# Substitutions in a nanobody designed against a putative 2',5' RNA ligase

The target was a putative 2',5' RNA ligase family protein from *Acaryochloris*.

Target sequence: MDRYFLALLPPEDIQEEVCCIQQKFAEQYQSCKALNSPPHITLQPPFDWPPDASTAHPPITALIQGLTAWAHSLQPWPVQLSGFNVFEPRVIYIHVQPTPALLALQTQLQHYCATVWDIRDTRLQSRSFIPHMTVAFRDLTRANFYASWPHFQDRPFEHHFIASCLTLLKHNGQRWETFSQAIFGA

Starting nanobody, numbered sequentially rather than by an antibody scheme: QLQLQESGPGLVKPSETLSLTCTVSGGSISLGIYAWSWIRQPPGKGLEWIGHIAFRGITKYNPSLKNRVTISVDTSKNQFSLKLSSVTAADTAVYYCAREDVFKMEYDSRGQGTLVTVSS

The two are predicted to dock like this:
Amino acid sequence: MDRYFLALLPPEDIQEEVCCIQQKFAEQYQSCKALNSPPHITLQPPFDWPPDASTAHPPITALIQGLTAWAHSLQPWPVQLSGFNVFEPRVIYIHVQPTPALLALQTQLQHYCATVWDIRDTRLQSRSFIPHMTVAFRDLTRANFYASWPHFQDRPFEHHFIASCLTLLKHNGQRWETFSQAIFGA
Amino acid sequence: QLQLQESGPGLVKPSETLSLTCTVSGGSISLGIYAWSWIRQPPGKGLEWIGHIAFRGITKYNPSLKNRVTISVDTSKNQFSLKLSSVTAADTAVYYCAREDVFKMEYDSRGQGTLVTVSS
């Protein structure tokens, strides 16, 4: 099974700044897993897809065609990144302001994925979407969560960027790589 | 231009199965960005979603009806259908088929509707 997820990616200057924070967690708190993907805001969590050699299931390009058609109806909009927050005791993330455009995008994408492709969220399906850009998770121990969080709680981080495409990422066996992008309309 | 046409019996006896077919013309049921929905309006009440099917056969049903509902698609005939089992007088309604744009989560095309009466 191939593995994919869908996200918004910030521009490279913001990615570089976030990667520096993620590298600090790797060096000081032995939390490296956030480095296995580019910095991102997850819209559709990872899902499995049969490889192209399978004849029983449509190829991933069928999903991409739907995303591309939909993206043409969307307009770019500003995304605000502001400070740090947590999902206690496992995740430290950059706060993403939940604008109506972002919330609608996520809702519409999830509905497409579920309805057409039977893609199920592996978390609680009824939970509110909380947009975030992770800097440490999964291999962040409880002890290191509490050791590191006070240094980030009041740390300033203020950026904005224009969301202008939806990114499909594919797992290559070691890390997540950009596989396809669906460009928003003008 | 896309058209949807409901067909099937207008009268069904209690405890039997209500069966309707929606014929789609002017567009393909195989397009992967749509779902094909059944909705109904009981007399004096609002619209009630019954369920939908994507072209590959993936279904979702209203939880209050799901044990009695089957929606199926026949892409070769460009049709989809509804079966509602064990009907009672509460199932008397105008039944509509509709095309749902799955991203917008709205119907962009709907049939004229067909009245189905459940009566002895």

All structures and binding effects described here were predicted by computation, and none was measured.

## 1. G32L, I58V, F103R and M105S

The first step made four substitutions in the starting nanobody, the initial template. Its Gly32 had grazed target Tyr112 and Val116, Ile58 had packed against Trp117 and Asp118, Phe103 against Gly66, Trp70 and Tyr112, and Met105 against Thr107 and His111. For binding, the combination was predicted to be very harmful. No reliable pose emerged, and no single substitution could be blamed.

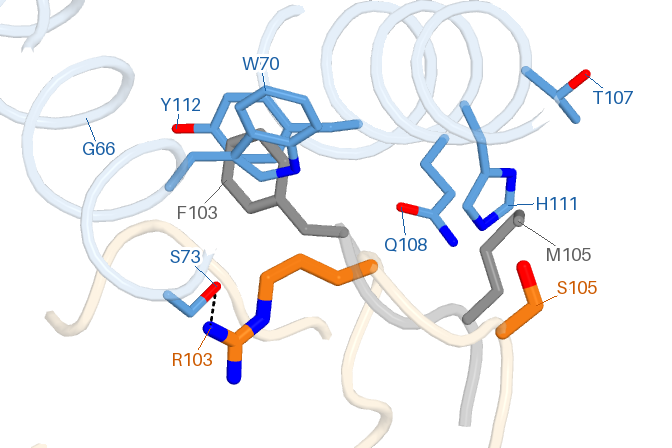
F103R and M105S near target Trp70, His111 and Tyr112, with old side chains gray, new ones orange and target residues blue. Throughout, dashed lines are the polar contacts of just the one model drawn; the text follows the consensus of the predictions, so the two can differ.

## 2. E100Y

In the binder's CDR3, Glu100 had hydrogen-bonded to target His111. With E100Y, predicted binding deteriorated relative to the template. Tyrosine kept the hydrogen bond, and binder Phe103 gained packing against target Gln108, so the contacts did not explain the decline.

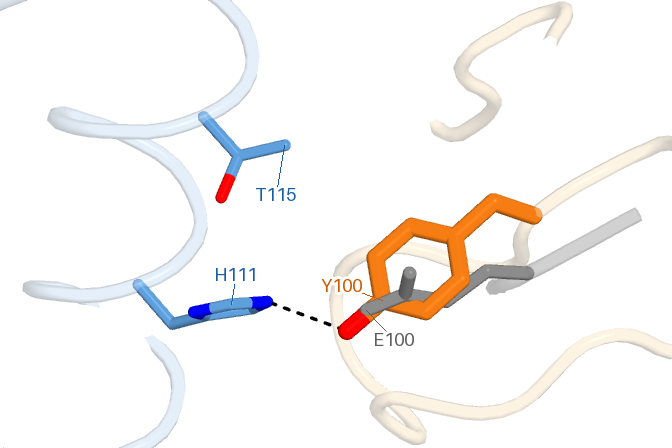
E100Y beside target His111 and Thr115.

## 3. F103L

Leucine replaced the CDR3 phenylalanine that had rested against target Gly66, Trp70 and Tyr112. The predicted effect was much weaker binding. The nanobody could not be placed with confidence, suggesting that hydrophobicity alone did not replace the flat ring among these aromatic neighbours.

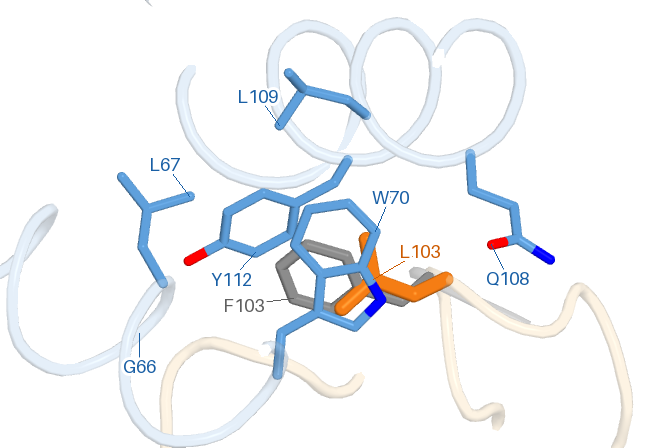
F103L among target Gly66, Trp70 and Tyr112.

## 4. H52Y

His52 in CDR2 had only brushed target His111 and Thr115. H52Y was predicted to be inconsequential for binding, and the template was retained. Tyr52 packed against target Thr115, and binder Phe55 reached target Trp117, apparently without net benefit.

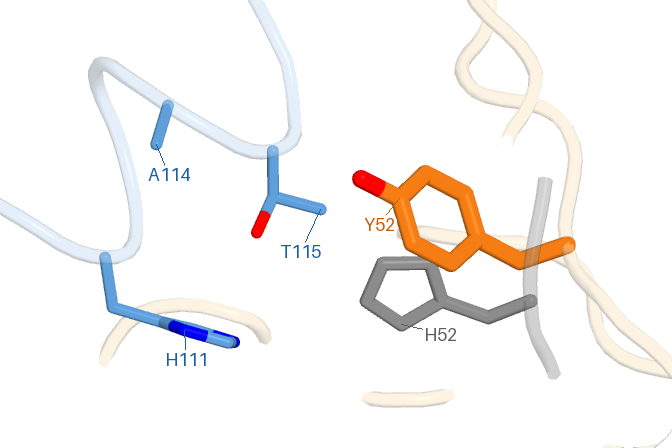
H52Y beside target His111, Ala114 and Thr115.

## 5. A54P

Ala54, also in CDR2, had made marginal contact with target Thr115 and Val116. With A54P, modelled binding improved, and this design became the template.

Pro54 packed against target Val116, and the pose shifted. Binder Ile33 now met target Ala69 and Trp70, and binder His52 hydrogen-bonded to the backbone of target Thr115. Binder Ile58 and Val102 lost contact with target Asp118 and Thr115, respectively. Proline restricts the backbone and offers a small nonpolar ring, so it may have steadied the loop against the target helix.

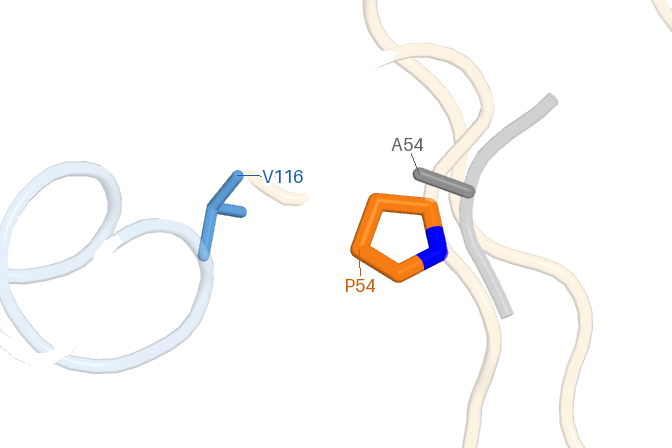
A54P beside target Val116, with the old binder laid onto the new pose.

## 6. S30N, I33L, D101S and M105A

This step altered CDR1 and CDR3. Binder Ile33 had lain against target Ala69 and Trp70, and Met105 against target His111, whereas Ser30 and Asp101 had no persistent contacts. The expected effect was weaker binding, so the template stood.

None of the new residues touched the target consistently, although binder Ile58 gained contact with target Pro58. Lost packing at positions 33 and 105 was a plausible cause, but neither substitution was tested alone.

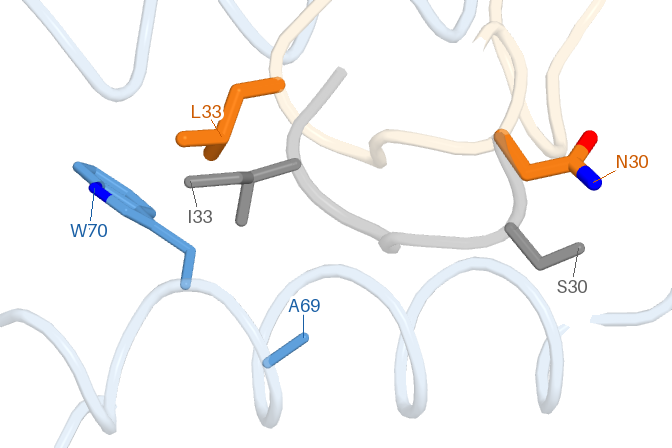
I33L and S30N, shown with target Ala69 and Trp70.

## 7. F103M

Methionine replaced binder Phe103, which in the Pro54 template had contacted target Trp70, Gln108 and Tyr112. For binding, F103M was computed to be very harmful. No dependable pose was found; in this setting, a flexible chain probably anchored CDR3 less well than a rigid ring.

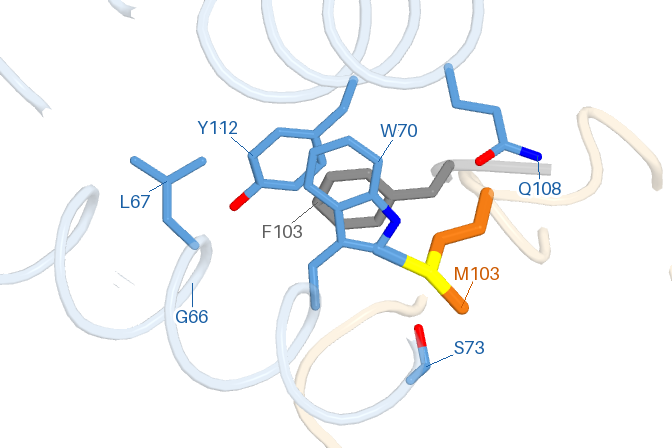
F103M among target Trp70, Gln108 and Tyr112.

## 8. F103Y

F103Y added a hydroxyl to the binder ring lodged against target Trp70, Gln108 and Tyr112. Predicted binding deteriorated sharply relative to the template. Tyr103 kept all three contacts and added a hydrogen bond to the backbone of target Gly66, leaving the loss unexplained by contacts. The cost of burying a polar group was one possibility.

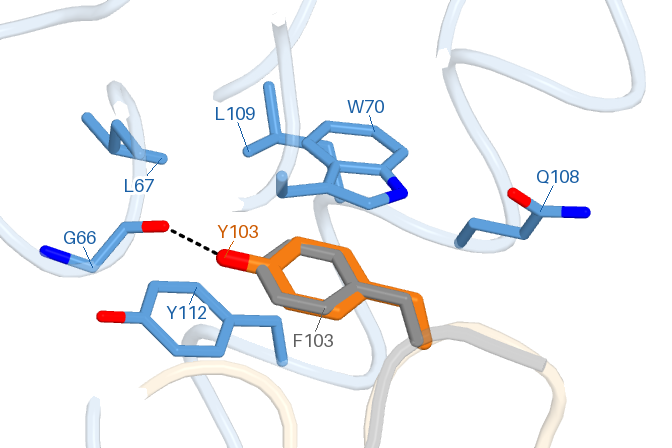
F103Y among target Gly66, Trp70, Gln108 and Tyr112.

## 9. F103L

Leucine was tried again, now in the Pro54 template, in place of the ring that met target Trp70, Gln108 and Tyr112. The computed effect was far weaker binding. Again no trustworthy pose resulted, implying that the altered CDR2 could not compensate for the missing ring.

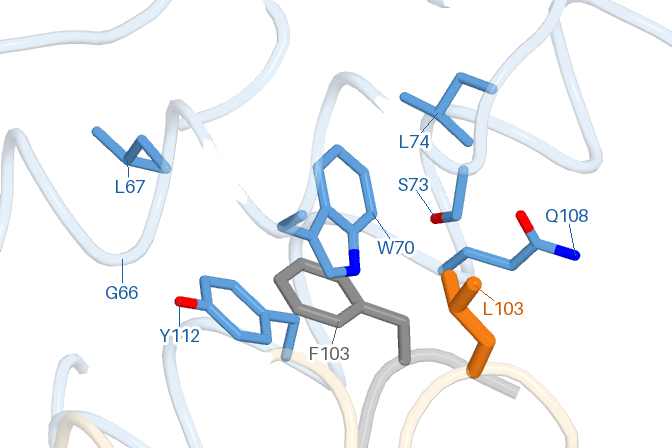
F103L near target Trp70, Leu74, Gln108 and Tyr112.

## 10. G32Y

Gly32 in CDR1 had no lasting contact with the target in this template. For binding, G32Y was predicted to be beneficial, and it joined A54P in the template.

Tyr32 packed against target Gln65 and Gly66 and hydrogen-bonded to Gln65, which lost its contact with binder Arg56. Glycine leaves a helix surface exposed, so target Gly66 probably offered room for the ring, with a polar partner next door.

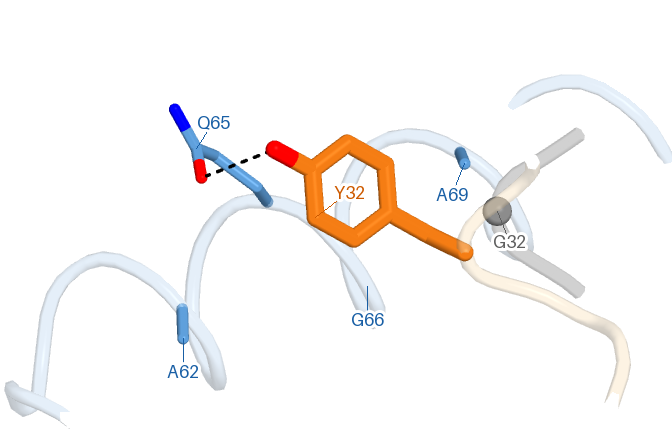
G32Y beside target Ala62, Gln65, Gly66 and Ala69.

## 11. P54F, R56Y, F103S and M105S

In the binder, Pro54 had contacted target Val116, Arg56 had met Ala62, Phe103 had lain against Trp70, Gln108 and Tyr112, and Met105 had touched His111. With all four replaced, modelled binding deteriorated greatly, and the template was kept. The complex had no reliable pose. Exchanging two large nonpolar CDR3 residues for serines may have removed important packing, although the CDR2 substitutions could also have contributed.

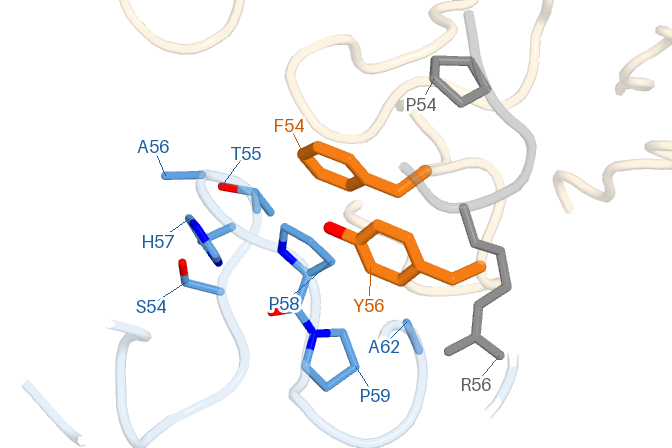
R56Y and P54F, shown with target His57, Pro58 and Ala62.

## 12. F103M

Methionine again replaced the binder ring facing target Trp70, Gln108 and Tyr112, this time with Tyr32 present. The expected effect was much weaker binding.

Met103 retained only the Trp70 contact, and binder Ile33 lost target Ala69 and Trp70. New packing of binder Ile58 against target Pro58 and Asp118, and of binder Val102 against target Thr115, apparently did not offset these losses.

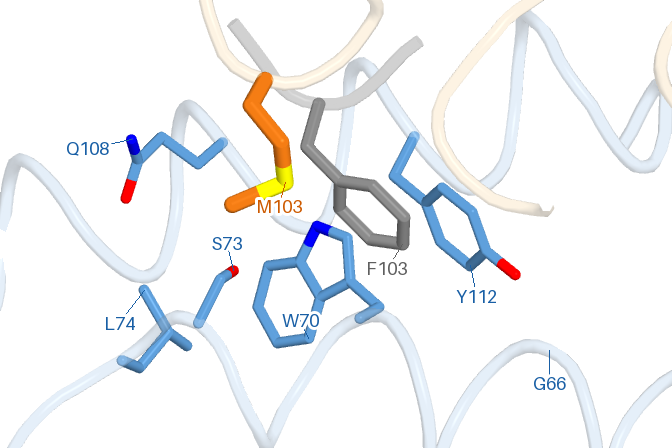
F103M near target Trp70, Leu74, Gln108 and Tyr112.

## 13. F103H

Histidine took the place of binder Phe103 and its contacts with target Trp70, Gln108 and Tyr112. F103H was predicted to be severely harmful to binding. The binder's placement became uncertain, perhaps because this smaller, more polar ring suited the largely hydrophobic site poorly.

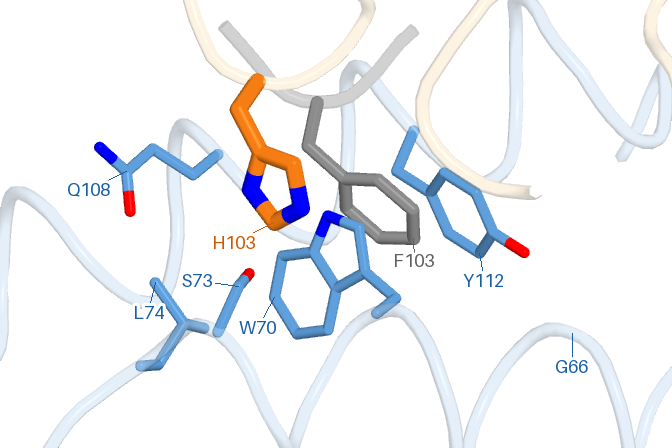
F103H among target Trp70, Gln108 and Tyr112.

## 14. R56I

Arg56 in CDR2 had rested against target Ala62. With R56I, predicted binding held roughly steady, and the template was unchanged. Ile56 contacted target Ala62 and Gln65, but binder Tyr32 lost its hydrogen bond to Gln65 and its packing against Gly66. The gain and losses may have cancelled.

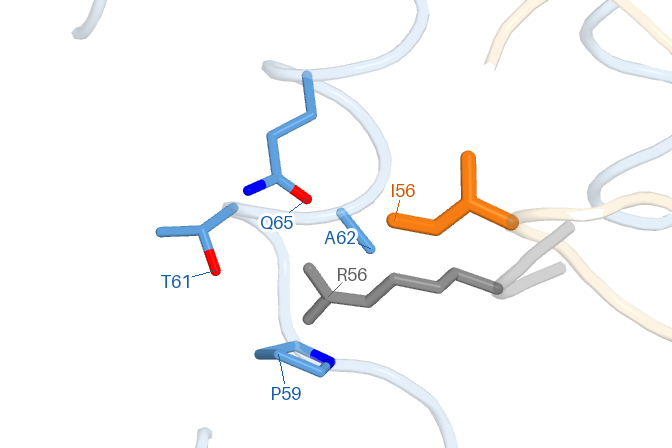
R56I beside target Ala62 and Gln65.

## 15. A35V, R56I, E100Y and F103M

These substitutions spanned all three CDRs. Binder Ala35 had lacked a stable contact, Arg56 had met target Ala62, Glu100 had skimmed target His111 and Thr115, and Phe103 had packed against target Trp70, Gln108 and Tyr112. The predicted effect was stronger binding, and all four were adopted.

Val35 packed against target Thr115 and Val116, and Ile56 against target Pro58 and Trp117. Tyr100 lay against target His111 and Thr115, hydrogen-bonding to the histidine, while Met103 reached target Trp70 and Leu74. Binder Tyr32 gained a backbone hydrogen bond to target Tyr112 and contact with Trp117. Binder Ile58 gained target Pro58 but lost its backbone hydrogen bond with Val116, and binder Ile33 lost target Trp70.

Individually, R56I had been predicted to be neutral, E100Y harmful in the starting design, and F103M very harmful. Broader packing around target Thr115 to Trp117 may have reduced dependence on the phenylalanine ring. A35V was never tested alone, however, so the gain could be assigned only to the combination.

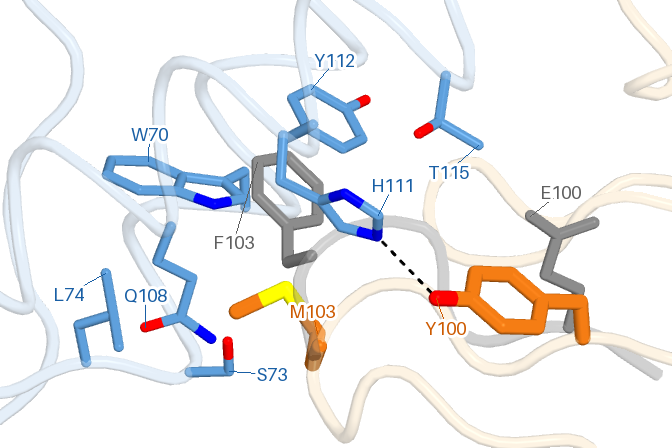
F103M and E100Y, shown with target Trp70, Leu74, His111 and Thr115.

## The resulting design and the target's preferences

The best design carried G32Y, A35V, A54P, R56I, E100Y and F103M. It was predicted to bind far better than the starting nanobody, through a confidently modelled interface.

Final sequence: QLQLQESGPGLVKPSETLSLTCTVSGGSISLYIYVWSWIRQPPGKGLEWIGHIPFIGITKYNPSLKNRVTISVDTSKNQFSLKLSSVTAADTAVYYCARYDVMKMEYDSRGQGTLVTVSS

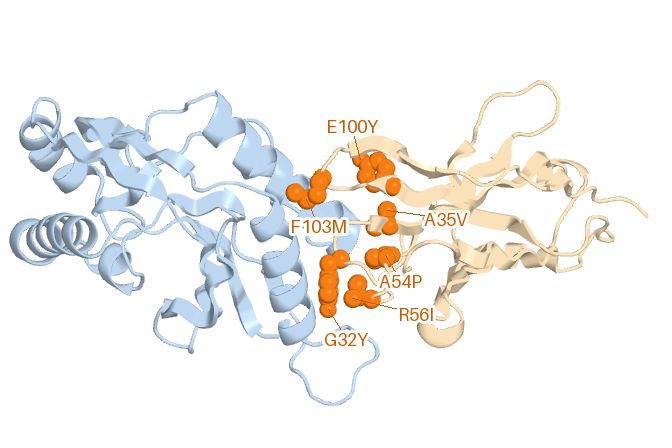
The final complex, with the target pale blue, the binder pale orange and side chains differing from the start as orange spheres.

The predictions favored broad nonpolar coverage of a mostly helical target surface. The clearest evidence supported binder Pro54 against target Val116 and binder Tyr32 against target Gln65 and Gly66, since each helped alone. Branched hydrophobic residues carried much of the remaining interface: binder Val35 and Val102 covered target Thr115 and Val116, and binder Ile56 and Ile58 covered target Pro58 and Trp117. Binder Met105 lay against target Gln108 and His111. Hydrogen bonds linked binder Tyr100 to target His111, and binder His52 and Lys60 to the target backbone at Thr115 and Ala114, respectively.

Beside target Trp70, the predictions favored a large nonpolar residue at binder position 103. Phenylalanine outperformed every single replacement tried, and methionine succeeded only alongside Val35, Ile56 and Tyr100. They argued against leucine or polar side chains there, against introducing Tyr100 or Met103 alone, and, less certainly, against shortening Met105, which occurred only in unfavorable combinations.